# Nanobody variants against an Alicyclobacillus cold-shock domain protein

The target was a cold-shock DNA-binding domain protein from Alicyclobacillus.

Target sequence: MQRGVICFVHPNGRQGVLRVRGGWDLPFDAADCAALGHVRPGDHVAFDVMQTPEGPVAYNLIRRR

Starting nanobody (VHH), numbered sequentially along the chain: QVQLQESGGGLVQPGGSLRLSCAASGFTFSDLSDSWVRQAPGEGREWVSIIQTEQGNTYYADSVKGRFTIARDNVKNTLYLLMDSLKSDDTAVYYCAKLVLSGGGWLKLYWGQGTQVTVSS

Co-folded model of the target and the binder:
Amino acid sequence: MQRGVICFVHPNGRQGVLRVRGGWDLPFDAADCAALGHVRPGDHVAFDVMQTPEGPVAYNLIRRR
Amino acid sequence: QVQLQESGGGLVQPGGSLRLSCAASGFTFSDLSDSWVRQAPGEGREWVSIIQTEQGNTYYADSVKGRFTIARDNVKNTLYLLMDSLKSDDTAVYYCAKLVLSGGGWLKLYWGQGTQVTVSS
């Protein structure tokens, strides 16, 4: 898993953007993370990266301290 | 595919106002949100405001709450940022960004080219 910080969360609570360590901003999808709860900007997360036809997307988000 | 173009930046005195625009062209399957992001020289990017495309819910960073207003004209496919009570700390390149869901169901983040805002006495 990689590490990053939440930049924003879309109002639907499912999708948003995070900053990967190293400064990249990456879209995320948390639809499959029922235990994730409510993430907020500034939260530290771990995640996996899926390479998609539209580029990389973060998934399997886990909140970290 | 989407292209984004910002405009409306410039030089303004502290306490002044500006309106930024971001014209979007091209087609997406489903637009999720539009955002304004700024970057000052030598600093990281700051996501200052987000608007949900369909429901219109808005979010603001604490640094700009009460001074900036995000708005979207769905007919013109144009995103706005109305900036009031500008301070020197607001000096940055401002980018628009669009989060979309492609026809295959994949998230994609599009970026504009940026417009310079300079607040100087």

Every structure and binding outcome described here was computed rather than measured.

1. With L109K, predicted affinity fell below that of the starting design, which remained the running best. In the binder's CDR3, L109 had rested against target V17 and P27, whereas the lysine candidate could not be placed reliably on the target. A charged amine was probably a poor match for these nonpolar side chains.

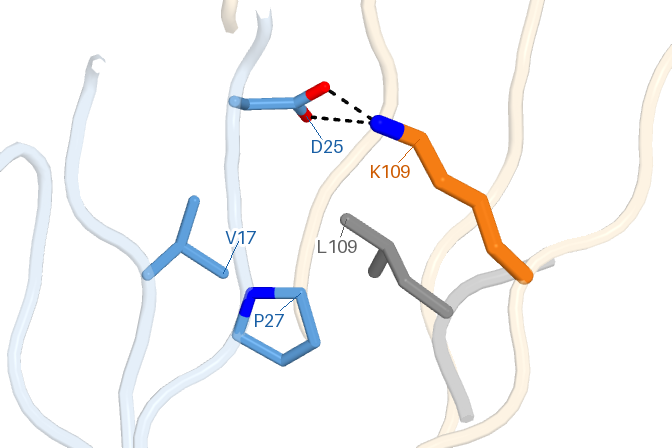
L109K is shown with the old side chain in gray, the new one in orange, and target V17, D25 and P27 in blue. In every panel, a dashed line is a polar contact in that particular model; the discussion ignores those that don't recur across predictions.

2. The CDR1 edit S35F ranked lower than the running best. The small serine had only grazed target F8, and with phenylalanine the model found no dependable binding arrangement. Aromatic rings can pair well, but there may have been too little room for one here.

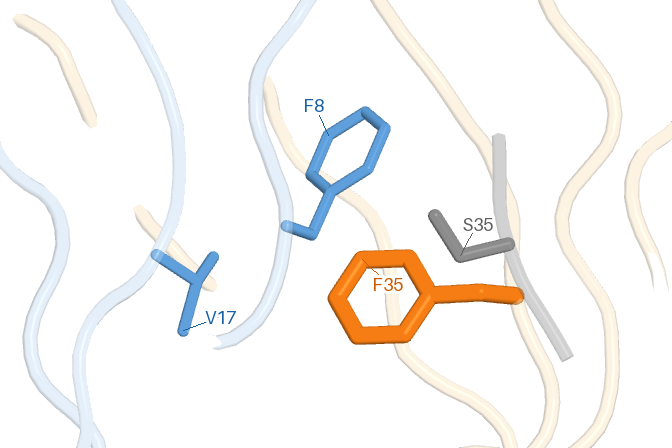
S35F is shown beside target F8 and V17.

3. Candidate L32S/N57M/L109K was less likely to bind, by the model. Binder L32 in CDR1 had lain against target H10 and formed a backbone hydrogen bond with it, while N57 in CDR2 had brushed target P11. No well-defined complex emerged. L109K had already been disfavored alone, so the result said little about the other two edits.

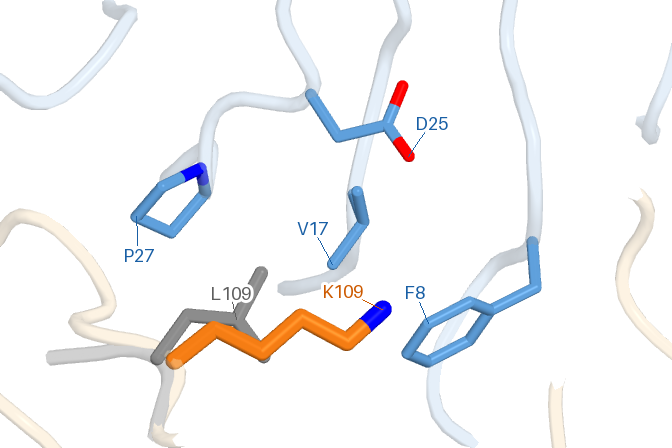
L109K is shown near target F8, V17, D25 and P27, with the candidate overlaid on the earlier design's pose.

4. Predicted affinity decreased with S102Y/K108N/L109E, all in CDR3. Binder S102 and K108 had both touched target E54, with K108 also hydrogen-bonding to its backbone. The edits removed a positive charge beside that acidic residue and put a negative one where leucine had met target V17 and P27. Either could explain the candidate's uncertain placement, as could the bulk of the tyrosine.

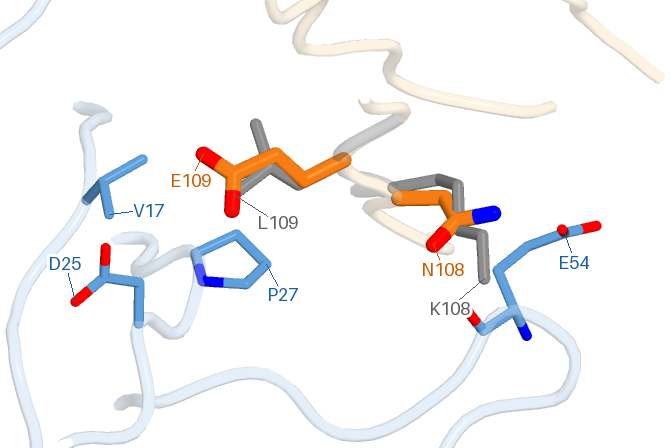
L109E and K108N are overlaid on the earlier design's pose, with target V17, D25, P27 and E54.

5. S33A/I50F/Q52F ranked far higher than the starting design and became the running best. In CDR1, A33 sat against target F8, which serine had scarcely reached. In CDR2, F50 kept the contact with target F8, and F52 added F8 to the H10 and P11 contacts that glutamine had made. Elsewhere, binder Q55 gained contact with target P11, binder L99 with target V17, and binder L109 with target D25. A more complete nonpolar enclosure of the F8 ring plausibly drove the gain, although no single edit could be credited.

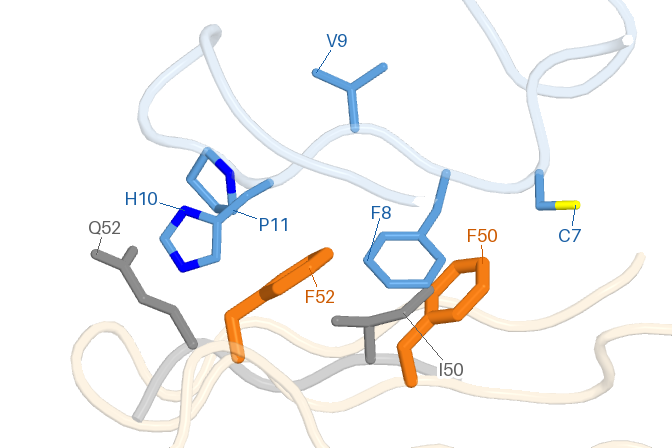
Q52F and I50F are shown along target C7, F8, V9, H10 and P11.

6. A33Y was strongly disfavored by the calculation relative to the new running best. Alanine had fitted against target F8, but the tyrosine candidate had no trustworthy docked position. Position 33 seemed to offer space for a methyl group and too little for a phenol ring.

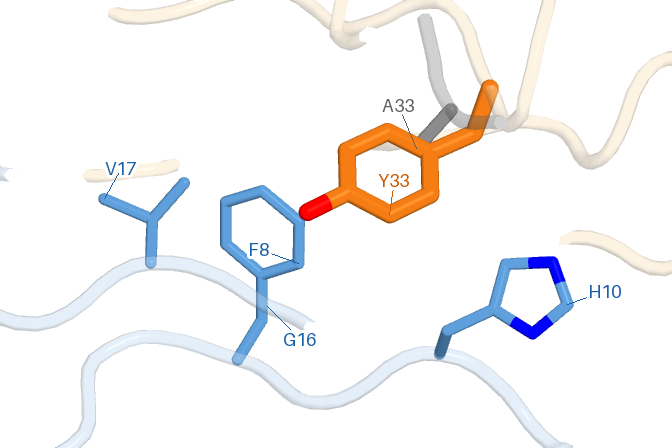
A33Y is shown with target F8, H10, G16 and V17.

7. Predicted affinity fell sharply with L99W. This CDR3 leucine had nestled against target F8, G16 and V17, and tryptophan left the complex unresolved. Because glycine has no side chain, L99 probably lay close to the target's strand, where a rigid indole would be hard to accommodate.

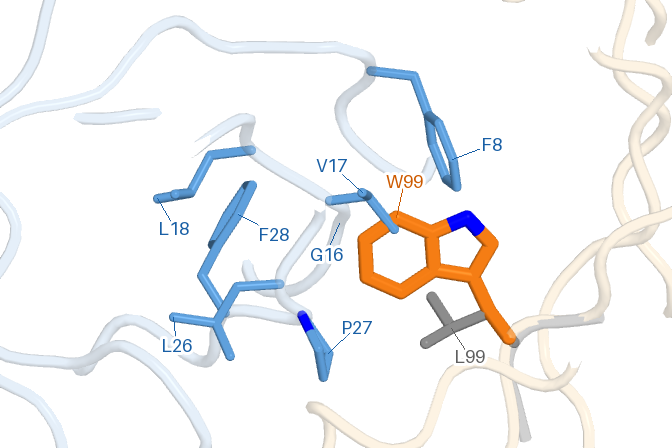
L99W is overlaid on the earlier design's pose, among target residues including F8, G16, V17 and P27.

8. The combination L32H/L99Y/L107Q ranked far lower. Binder L32 had contacted target H10, and L99 the patch around target V17, while L107 in CDR3 had lain across target Q15, P27, D29 and V57. With all three leucines replaced by more polar residues, the model gave no reliable complex. Lost nonpolar contact and crowding at position 99 were both possible causes.

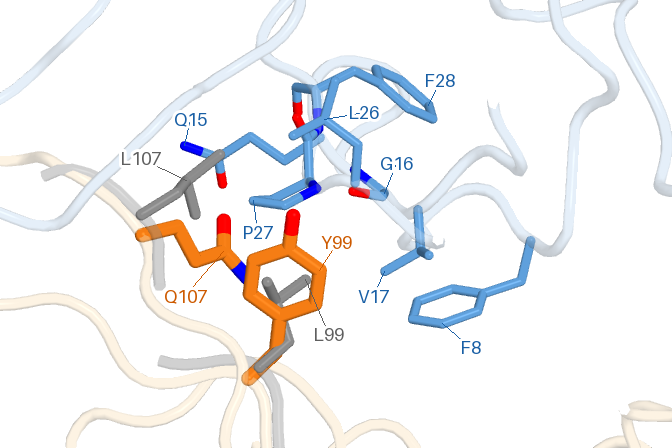
L99Y and L107Q are overlaid on the earlier design's pose, near target residues including F8, Q15, V17 and P27.

9. With Y59M, predicted affinity increased, and the edit was carried forward in the running best. Neither tyrosine nor methionine at this CDR2 position made a consistent contact with the target, so the contacts did not explain the gain.

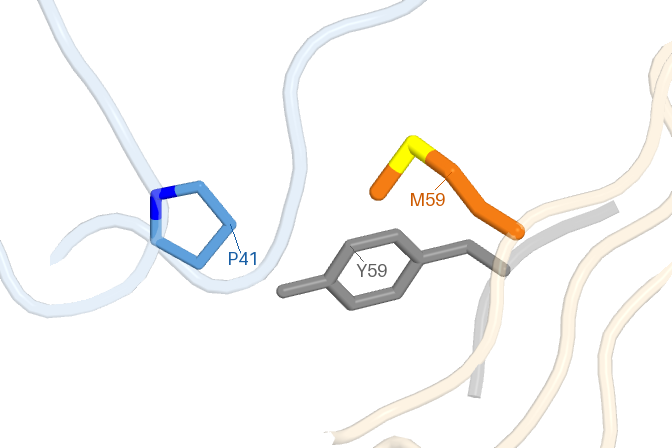
Y59M is shown with target P41.

10. L107Q alone was less likely to bind than the running best, by the model. Glutamine stayed against target Q15 and P27 and added a hydrogen bond to the backbone of target F28, but it lost leucine's contacts with target D29 and V57. Binder Q55 also lost touch with target P11. The new hydrogen bond apparently did not repay the lost packing and the cost of taking an amide out of water.

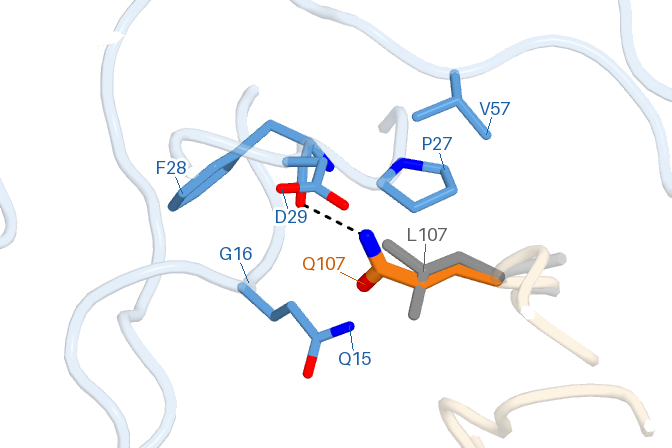
L107Q is shown among target Q15, G16, P27, F28, D29 and V57.

11. The calculation strongly disfavored S35I/L109Y. Binder S35 had been at the fringe of target F8, and L109 had lain against target V17, D25 and P27. Both replacements were larger, and the candidate found no convincing position on the target. Crowding at either site would fit the earlier results, but the two effects could not be separated.

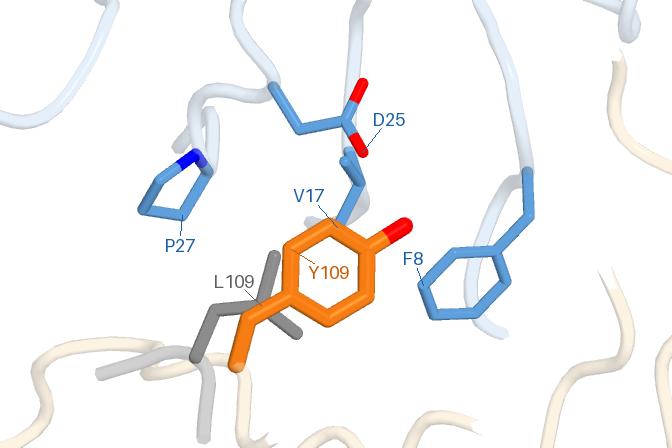
L109Y is shown beside target F8, V17, D25 and P27.

12. W106K brought a large decrease in predicted affinity. The CDR3 tryptophan had spread over target M50 and the loop residues T52, P53 and E54, whereas lysine reached only T52 and E54. Its positive charge might have suited that glutamate, yet no salt bridge appeared. The broad face of the indole seemed to matter more here than complementary charge.

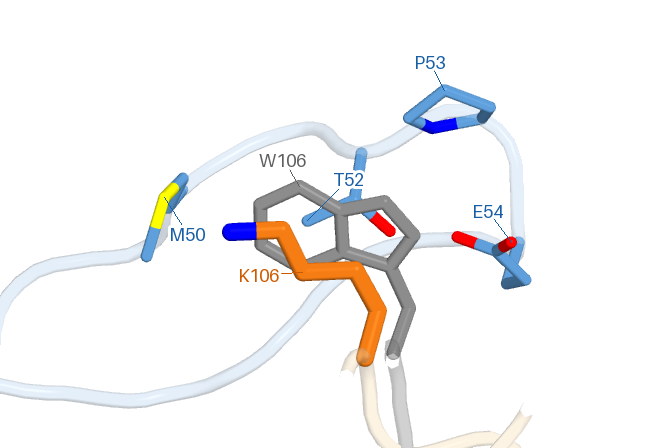
W106K is shown against target M50, T52, P53 and E54.

13. Candidate A33V/L107N/L109I was much less likely to bind, by the model. Binder A33 had met target F8, L107 the surface around target P27 and V57, and L109 the surface around target V17. After the edits, the binding geometry was uncertain. Valine and isoleucine branch close to the backbone, and asparagine is polar, so any of them might have spoiled a close fit.

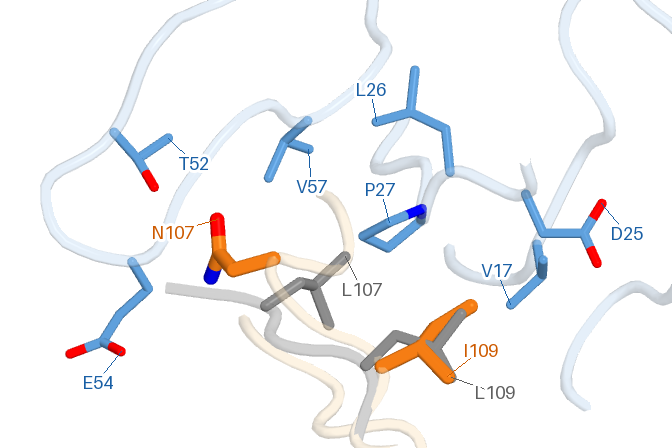
L107N and L109I are overlaid on the earlier design's pose, near target residues including V17, D25, P27 and V57.

14. On its own, K108N ranked far below the running best. Lysine had run alongside target E54 and hydrogen-bonded to its backbone, while the asparagine candidate could not be positioned with any certainty. Asparagine can also donate hydrogen bonds, which suggested that lysine's reach, its charge or both were needed at this loop.

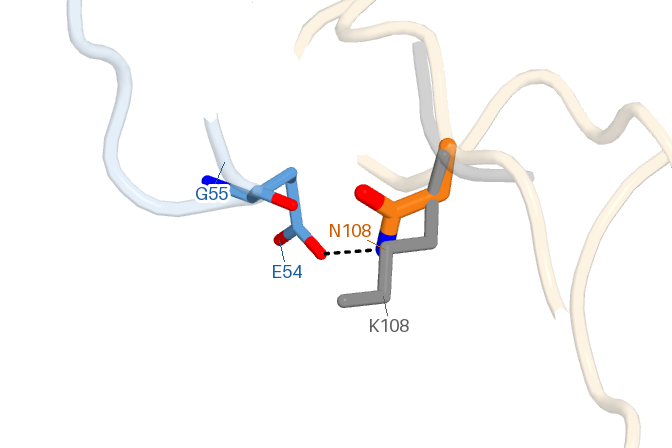
K108N is shown next to target E54 and G55.

15. Predicted affinity rose with F50M/N57S, and this candidate became the running best. Methionine at binder position 50 preserved the contact with target F8, and S57, like the asparagine before it, only skimmed target P11. A flexible methionine may have fitted the F8 ring more comfortably, but the contacts were essentially unchanged and did not show which edit helped.

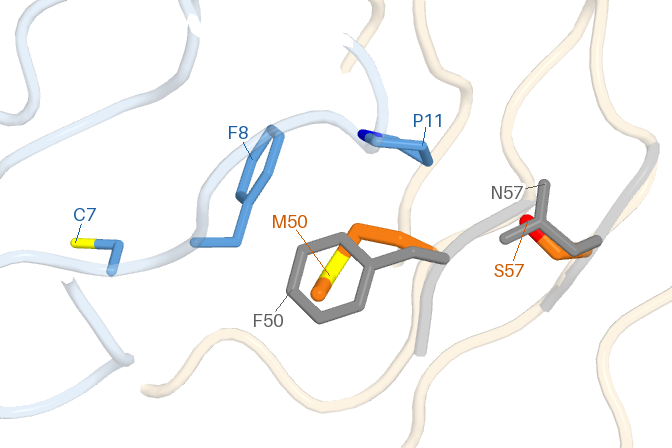
F50M and N57S are shown with target C7, F8 and P11.

16. F52I/M59Y made predicted affinity fall steeply. Binder I52 still met target H10 and P11 but no longer reached F8. Binder M59 had been in marginal contact with target F8, V9 and P41, whereas tyrosine only brushed target P11. Binder L109 gained contact with target P27. Losing the aromatic contact with F8 was a plausible cause, though the candidate also reversed Y59M, which had been favored alone.

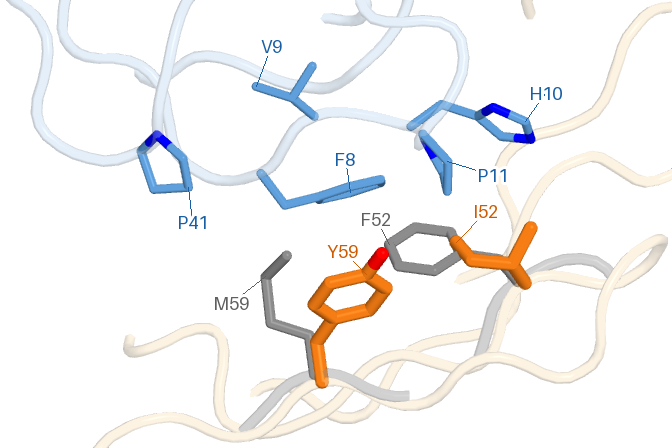
F52I and M59Y are shown with target F8, V9, H10, P11 and P41.

Candidate 15 was the best overall. It differed from the starting design by S33A/I50M/Q52F/N57S/Y59M, ranked far higher, and had a confidently predicted interface.

Final sequence: QVQLQESGGGLVQPGGSLRLSCAASGFTFSDLADSWVRQAPGEGREWVSMIFTEQGSTMYADSVKGRFTIARDNVKNTLYLLMDSLKSDDTAVYYCAKLVLSGGGWLKLYWGQGTQVTVSS

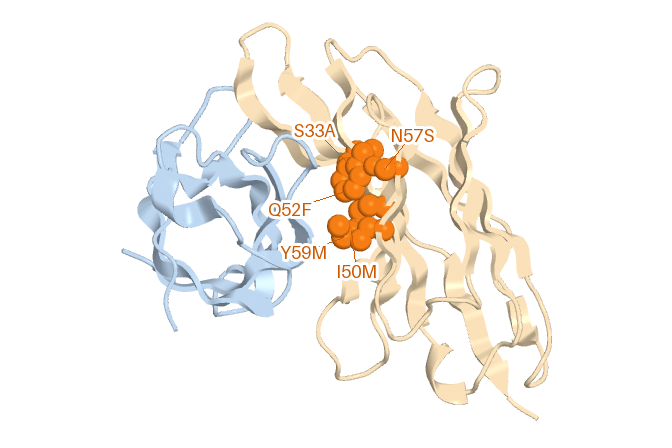
The whole final complex is shown with the target in pale blue, the binder in pale orange, and the side chains that differ from the start as orange spheres.

Against this target, the predictions favored a close, largely nonpolar enclosure of target F8, formed by binder A33, W47, M50, F52 and L99. The preferred combination had a small residue at 33, methionine at 50, an aromatic ring at 52 that also covered target H10 and P11, and leucine at 99. Methionine was preferred to tyrosine at binder position 59, without a clear structural reason.

Along CDR3, the predictions favored leucines at 107 and 109 against the target's strands, with a broad aromatic side chain at 106 and a long, positive one at 108 beside the loop carrying target E54. The framework supplied polar contacts, including a salt bridge from binder R45 and a hydrogen bond from binder W47 to target D25, though neither position was varied.

The clearest things to avoid, by the model, were bulky rings at binder positions 33, 35 and 99, polar or charged replacements for L107 and L109, and edits that gave up the ring of W106 or the length and charge of K108.